# Shaping a nanobody against Ignisphaera acylphosphatase

A tryptophan, with its broad indole ring, is the landmark of this site on acylphosphatase from Ignisphaera. It sits on a strand between two aspartates, with a tyrosine on another strand and a serine and aspartate in a nearby loop. All structures and outcomes here come from a computational model, so they are plausible but untested.

Target: MTSYKAVYIRVYGVVQGVGFRALVKRWAKEMDLKGYVRNLSDGSVEIHVEGCEHIIQNFIERLKHEAPVDIWDMEISETSVRGYNDFYIAF

Starting nanobody: DVQLQASGGGSVQAGGSLRLSCVASQNIDDSYLVGWYRQVPGSQRERVALIFNGGTNYAGSVEGRFTISRDNAKNSIYLQMNNLKPEDSAVYYCRAGRRKSYWGQGTQVTVSS

Predicted starting complex, target first:
Amino acid sequence: MTSYKAVYIRVYGVVQGVGFRALVKRWAKEMDLKGYVRNLSDGSVEIHVEGCEHIIQNFIERLKHEAPVDIWDMEISETSVRGYNDFYIAF
Amino acid sequence: DVQLQASGGGSVQAGGSLRLSCVASQNIDDSYLVGWYRQVPGSQRERVALIFNGGTNYAGSVEGRFTISRDNAKNSIYLQMNNLKPEDSAVYYCRAGRRKSYWGQGTQVTVSS
Repeated sequence: MTSYKAVYIRVYGVVQGVGFRALVKRWAKEMDLKGYVRNLSDGSVEIHVEGCEHIIQNFIERLKHEAPVDIWDMEISETSVRGYNDFYIAF
Repeated sequence: DVQLQASGGGSVQAGGSLRLSCVASQNIDDSYLVGWYRQVPGSQRERVALIFNGGTNYAGSVEGRFTISRDNAKNSIYLQMNNLKPEDSAVYYCRAGRRKSYWGQGTQVTVSS
């Protein structure tokens, strides 16, 4: 592990009502990443993900290239680690 | 397939206003994500504004100056652009999607200083 980081991701596209949050939770848990995923009222999905920097990078690339949903854009920024111990779907 | 036709581009002085329109060939309702992108030569298309089920999102560079809206009865999407700046000059494209997404043809906006 190169460093433990947290990243905030905003995903725009046809990403609500298509199983995307469940997919994000499943992939994050498989990759031992912590945080949450939540639908927002503008139709976007927000993700807080924390863990090993290289694993977060792999997770982001997997979303971009392998998620079976129509992602139009992603916004990615570094944020503060909050110490999550699991990955949740938030409401 | 949905065809989208954008119009309303043109030339305007800095500080001016334009209103873009985009008409869909088929019924589009609130289950569609719709919006506007723009592109300057040599760059990728960038998000300007999106609207989904009444919720809106704007790029930071246009927030407070641009307003997206939709009229489902007319199968139309609008972009009201106020206080235009030279850096808003671009080809503007509308986009709509539900399972697939579709692009309109571009409409040129040119803002002179």

Numbering runs sequentially along each chain and follows no antibody scheme. The nanobody's Leu33, Tyr37, Leu50, Arg95 and Ser101 gather around the target's Trp72, while its Arg47 and CDR2 residues cover the target's Tyr12. Each design makes one change to the current lead, initially this starting nanobody, and is compared with it.

## Leucine in place of Ser101

What happens when this CDR3 serine becomes leucine?

Prediction: Affinity falls sharply. Ser101 hydrogen-bonds to the target's Asp70 and lies against Trp72, whereas the leucine design has no reliable modelled pose. The larger side chain may not fit.

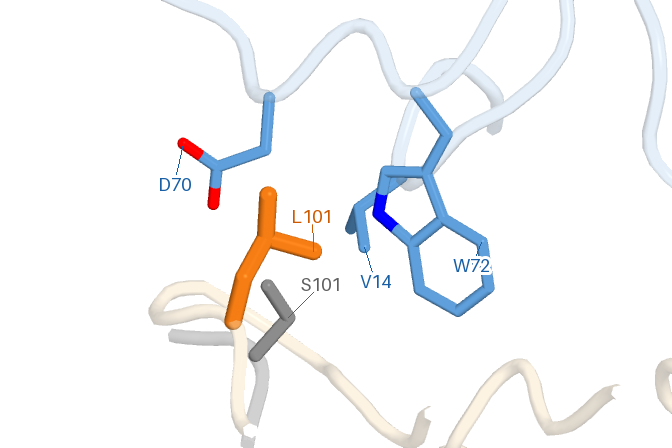
Leucine in place of Ser101 near Val14, Asp70 and Trp72, with the old side chain gray, the new one orange and target residues blue. These views use one predicted model apiece and draw its polar contacts as dashes; the text follows the consensus of the predictions, so the two can differ.

## Isoleucine in place of Phe52

Can isoleucine stand in for this CDR2 ring?

Prediction: The change is computed to be strongly unfavorable. Phe52 covers the target's Asp42 and Gly43, but isoleucine reaches only Gly43, and the binder's Ser101 loses its hydrogen bond to Asp70. A flat ring probably covers this patch better.

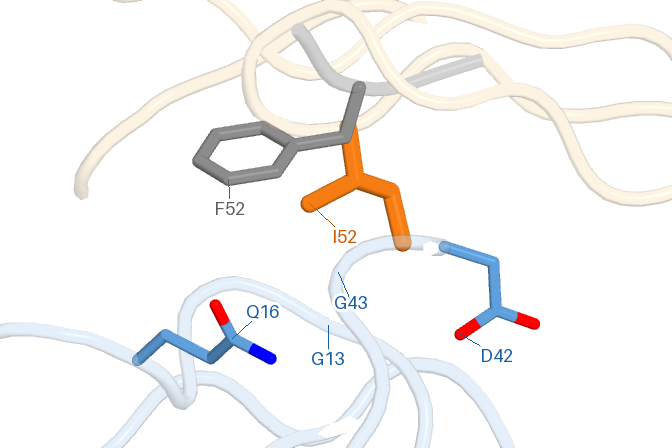
Isoleucine in place of Phe52, with the target's Gly13, Gln16, Asp42 and Gly43.

## Tryptophan in place of Asn57

How does a big aromatic fare here in CDR2?

Prediction: Binding is expected to diminish. Like asparagine, tryptophan hydrogen-bonds to the target's Tyr12 and touches Tyr12 and Asp42. But the binder's Phe52 loses Gly43 and its Ser101 loses the bond to Asp70, suggesting that the bulk unsettles the wider interface.

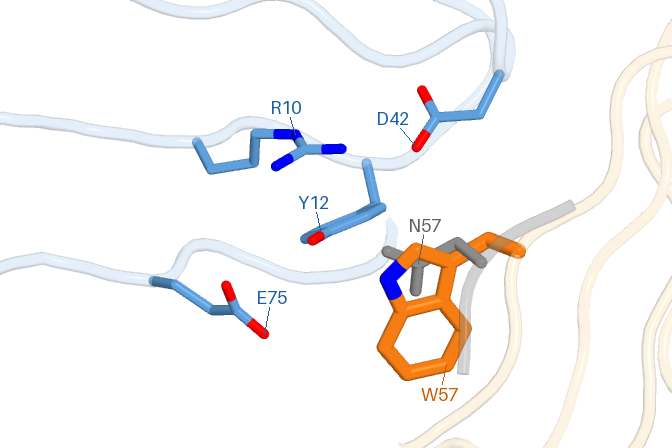
Tryptophan in place of Asn57, with the target's Arg10, Tyr12, Asp42 and Glu75.

## Glutamate in place of Arg95

What follows from reversing this CDR3 charge?

Prediction: The reversal is predicted to be severely deleterious. Arg95 rests on the target's Trp72; with glutamate, no dependable pose emerges. Repulsion from the target's nearby Asp70 is a likely cause.

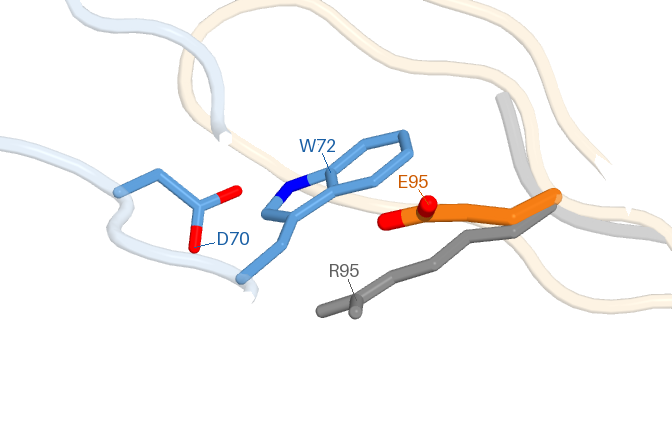
Glutamate in place of Arg95, overlaid on the earlier pose, with the target's Asp70 and Trp72.

## Phenylalanine in place of Ala96

Does a ring at the next CDR3 position matter?

Prediction: The effect is computed to be neutral. Alanine and phenylalanine both merely graze the target's Trp72, so the ring adds no real contact. The current lead stays.

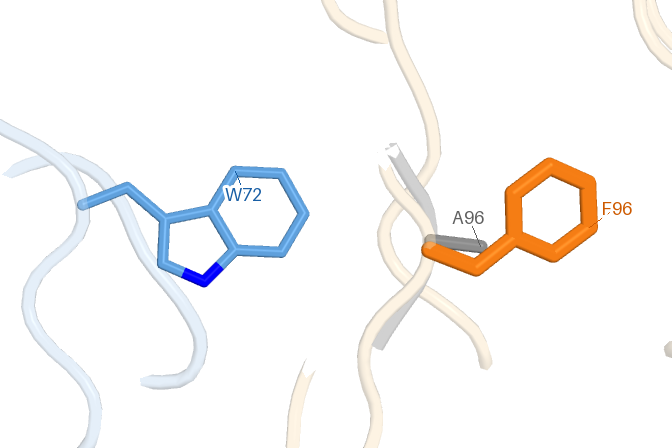
Phenylalanine in place of Ala96, with the target's Trp72.

## Alanine in place of Lys100

What if this CDR3 lysine is trimmed away?

Prediction: Modelled affinity holds steady. Lysine only brushes the target's Asp70, as does alanine, so there is apparently no salt bridge to lose. The change is not kept.

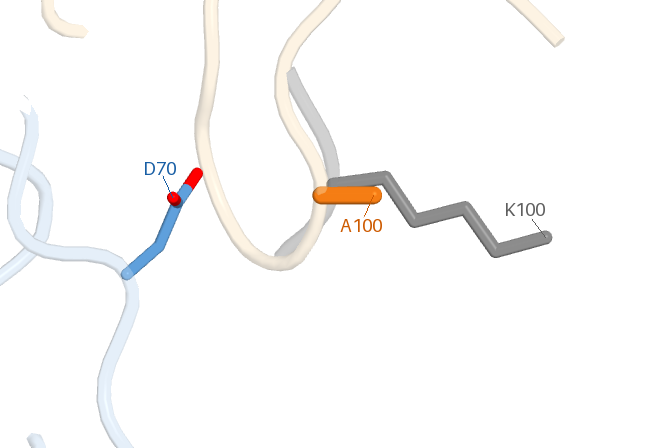
Alanine in place of Lys100, with the target's Asp70.

## Asparagine in place of Ala96

How does a polar amide do at this CDR3 position?

Prediction: It is predicted to diminish binding greatly. Asparagine, like alanine, scarcely meets the target's Trp72, and the binder's Arg95 even gains a salt bridge to Asp70. The contacts do not explain this loss.

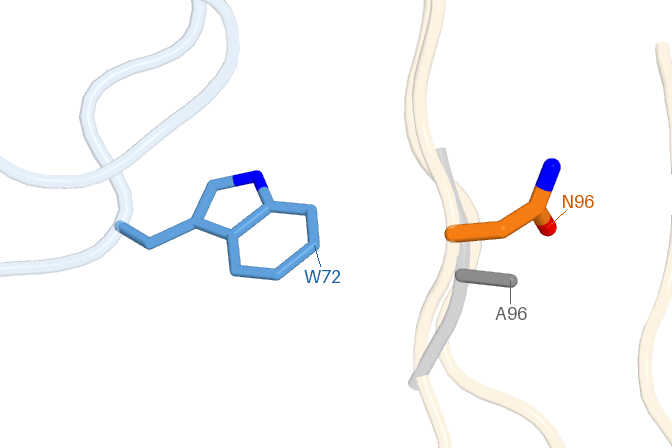
Asparagine in place of Ala96, with the target's Trp72.

## Asparagine in place of Gly55

What does giving this CDR2 glycine a side chain do?

Prediction: Predicted affinity rises. Glycine hardly reaches the target's Ser41 and Asp42, while asparagine lies against both and hydrogen-bonds to the Ser41 backbone. Elsewhere, the binder's Arg95 gains a salt bridge to Asp70 and its Asn57 stops packing against Asp42. The amide's hold on the loop plausibly drives the gain, and this design becomes the current lead.

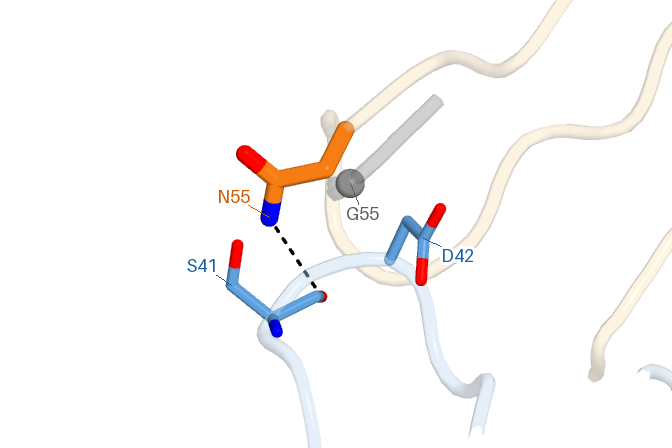
Asparagine in place of Gly55, with the target's Ser41 and Asp42.

## Methionine in place of Phe52

Can a flexible hydrophobic chain replace the CDR2 ring?

Prediction: The swap is computed to be unfavorable. Methionine only skims the target's Asp42 and Gly43, which phenylalanine covers. As with isoleucine, greasiness alone seems a poor substitute for the ring's shape.

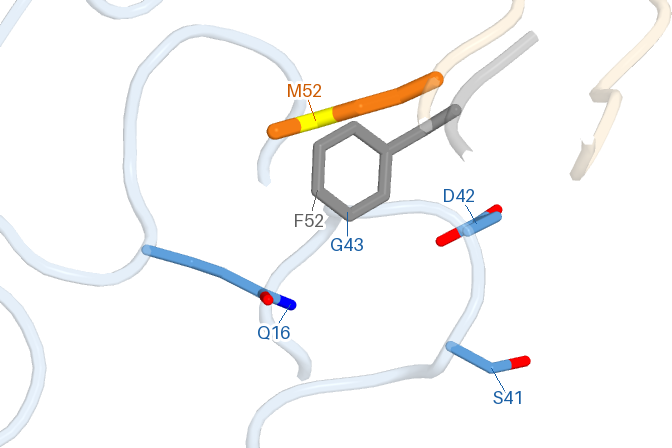
Methionine in place of Phe52, with the target's Gln16, Ser41, Asp42 and Gly43.

## Lysine in place of Leu33

How is a positive charge received in CDR1?

Prediction: Computed affinity falls steeply. Leu33 nestles against the target's Gly13 and Trp72, and the lysine design cannot be placed with confidence. A long, charged chain may be hard to bury there.

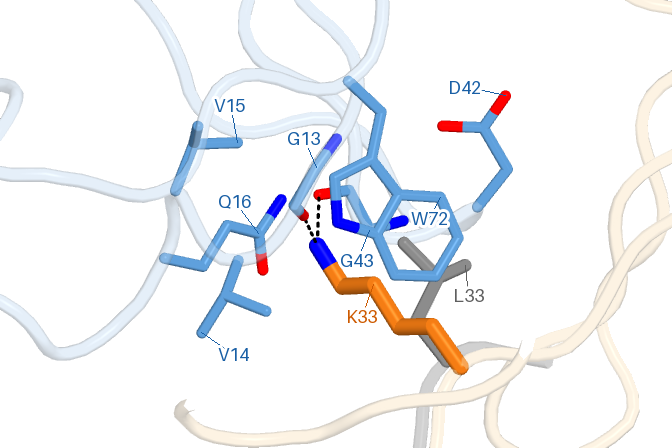
Lysine in place of Leu33, with target residues including Gly13, Asp42 and Trp72.

## Phenylalanine in place of Leu33

And an aromatic at the same CDR1 position?

Prediction: This is predicted to be highly deleterious. Leucine's fit against the target's Gly13 and Trp72 gives way to an uncertain pose. Since phenylalanine is uncharged, limited room could account for both results.

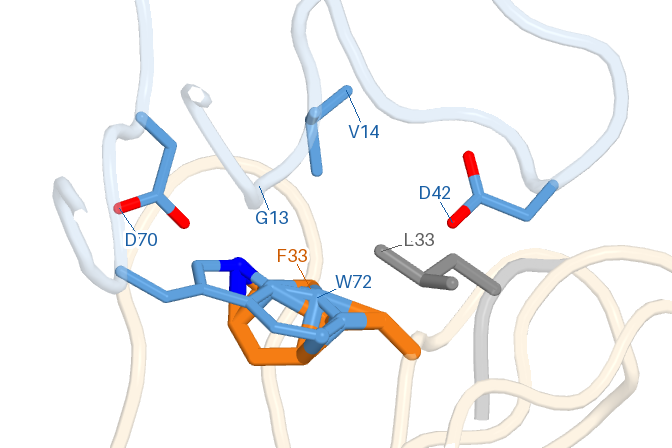
Phenylalanine in place of Leu33, with the target's Gly13, Val14, Asp42, Asp70 and Trp72.

## Isoleucine in place of Arg95

What if this CDR3 arginine becomes a compact hydrophobe?

Prediction: The change is predicted to boost binding. Isoleucine gives up the salt bridge to the target's Asp70 but stays against Trp72, which the binder's framework Trp103 now touches too. The binder's Arg47 stops packing against Asp73. Nonpolar enclosure of the indole seems worth more than the ion pair, and this design becomes the current lead.

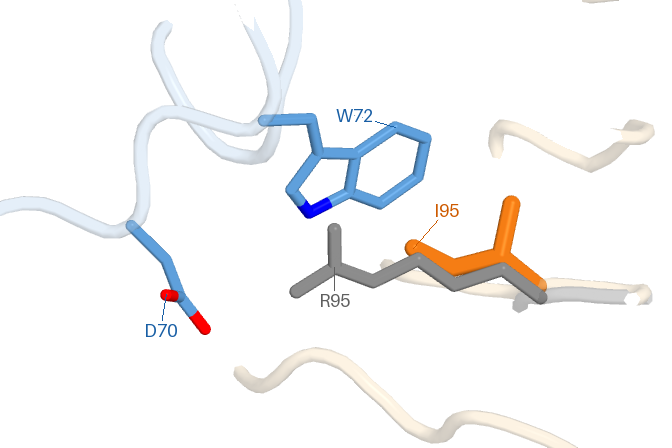
Isoleucine in place of Arg95, with the target's Asp70 and Trp72.

## Glycine in place of Ser101

What happens with no side chain at this CDR3 position?

Prediction: Modelled affinity is essentially unchanged. In the current lead, serine's side chain hydrogen-bonds to the target's Asp70 and Trp72 and touches the indole, while its backbone also bonds to Asp70. Glycine keeps only the backbone bond, so the hydroxyl looks dispensable. Serine stays.

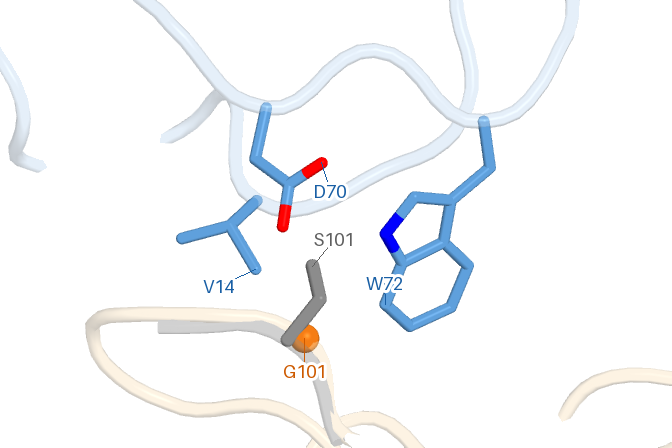
Glycine in place of Ser101, with the target's Val14, Asp70 and Trp72.

## Leucine in place of Ser101, with Asn55 and Ile95

How does this CDR3 leucine fare in the current lead?

Prediction: It is again computed to be very unfavorable. Serine's bonds to the target's Asp70 and Trp72 give way to an unreliable pose. Given the glycine result, crowding is a likelier cause than the missing hydroxyl.

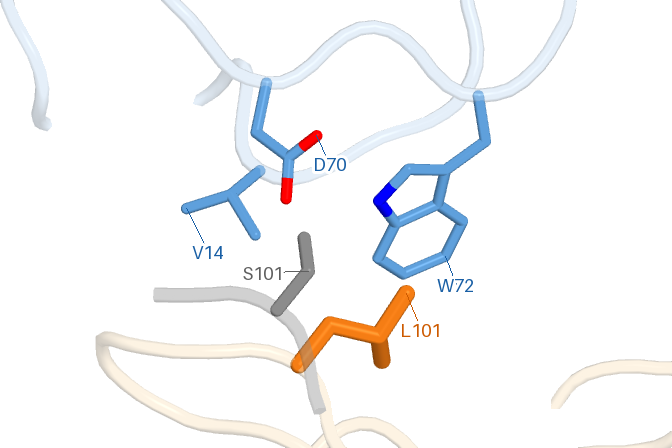
Leucine in place of Ser101, with the target's Val14, Asp70 and Trp72.

## Serine in place of Leu33

What about a small polar residue in CDR1?

Prediction: The change is predicted to be neutral. Serine loses leucine's contact with the target's Gly13 but keeps Trp72, and the binder's Asn57 packs against Asp42 again. The position apparently accepts shrinking more readily than growth. Leucine stays.

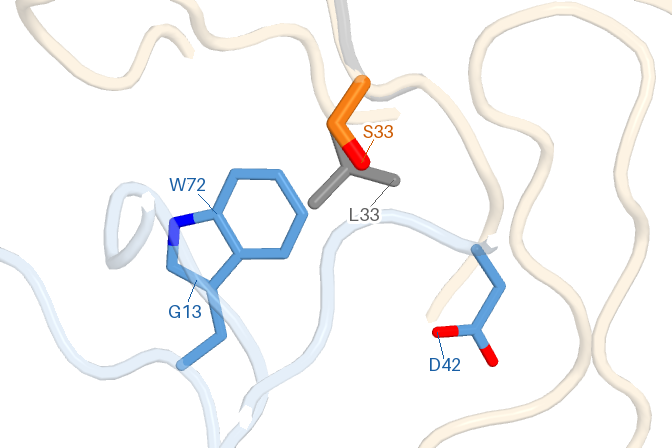
Serine in place of Leu33, with the target's Gly13, Asp42 and Trp72.

## Aspartate in place of Ser101

How does a short acid do at this CDR3 position?

Prediction: Expected affinity falls dramatically. Where serine bonds to the target's Asp70 and Trp72, aspartate yields no trustworthy pose. It probably adds both bulk and repulsion beside Asp70.

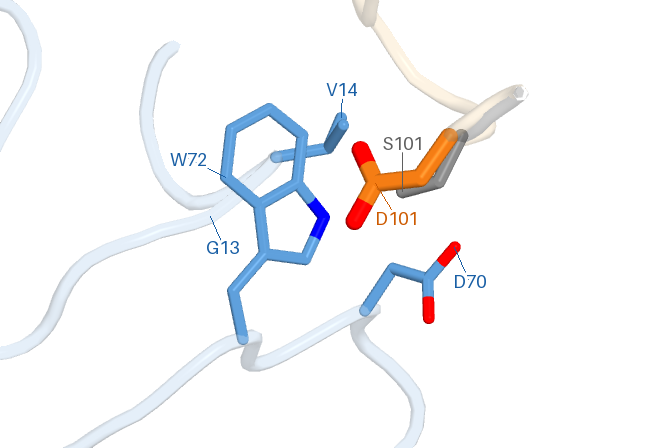
Aspartate in place of Ser101, overlaid on the earlier pose, with the target's Gly13, Val14, Asp70 and Trp72.

## What the target asks of a binder

The best design carries asparagine in place of Gly55 and isoleucine in place of Arg95. It is predicted to bind better than the starting nanobody, with a confidently modelled interface.

Final nanobody: DVQLQASGGGSVQAGGSLRLSCVASQNIDDSYLVGWYRQVPGSQRERVALIFNGNTNYAGSVEGRFTISRDNAKNSIYLQMNNLKPEDSAVYYCIAGRRKSYWGQGTQVTVSS

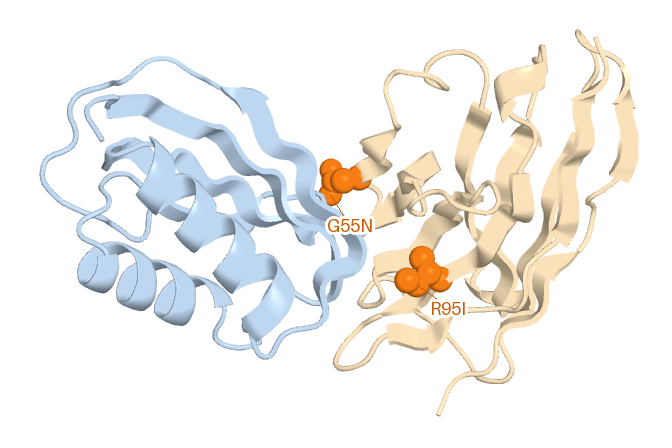
The final complex, with the target pale blue, the binder pale orange and the changed side chains as orange spheres.

The predictions favor a close, largely nonpolar enclosure of the target's Trp72, formed by the binder's Leu33, Tyr37, Leu50, Ile95, Ser101 and Trp103. Within it, they favor a compact hydrophobe at 95, leucine or something smaller at 33, and serine or glycine at 101, whose backbone bonds to the target's Asp70.

At the target's Ser41 to Gly43 stretch, they favor the binder's phenylalanine ring at 52 and asparagine at 55, along with Asn57, which hydrogen-bonds to the target's Tyr12 and Asp42. The binder's Tyr37 bonds to the target's Asp73, and its Arg47 forms salt bridges with Asp73 and Glu75, though these framework residues and Leu50 are never varied.

In the binder, the predictions argue against acids at 95 or 101, added bulk at 33, 57 or 101, and aliphatic substitutes at 52. Lys100 appears dispensable, while position 96 accepts phenylalanine but not asparagine, a reminder that even a residue with little contact can matter.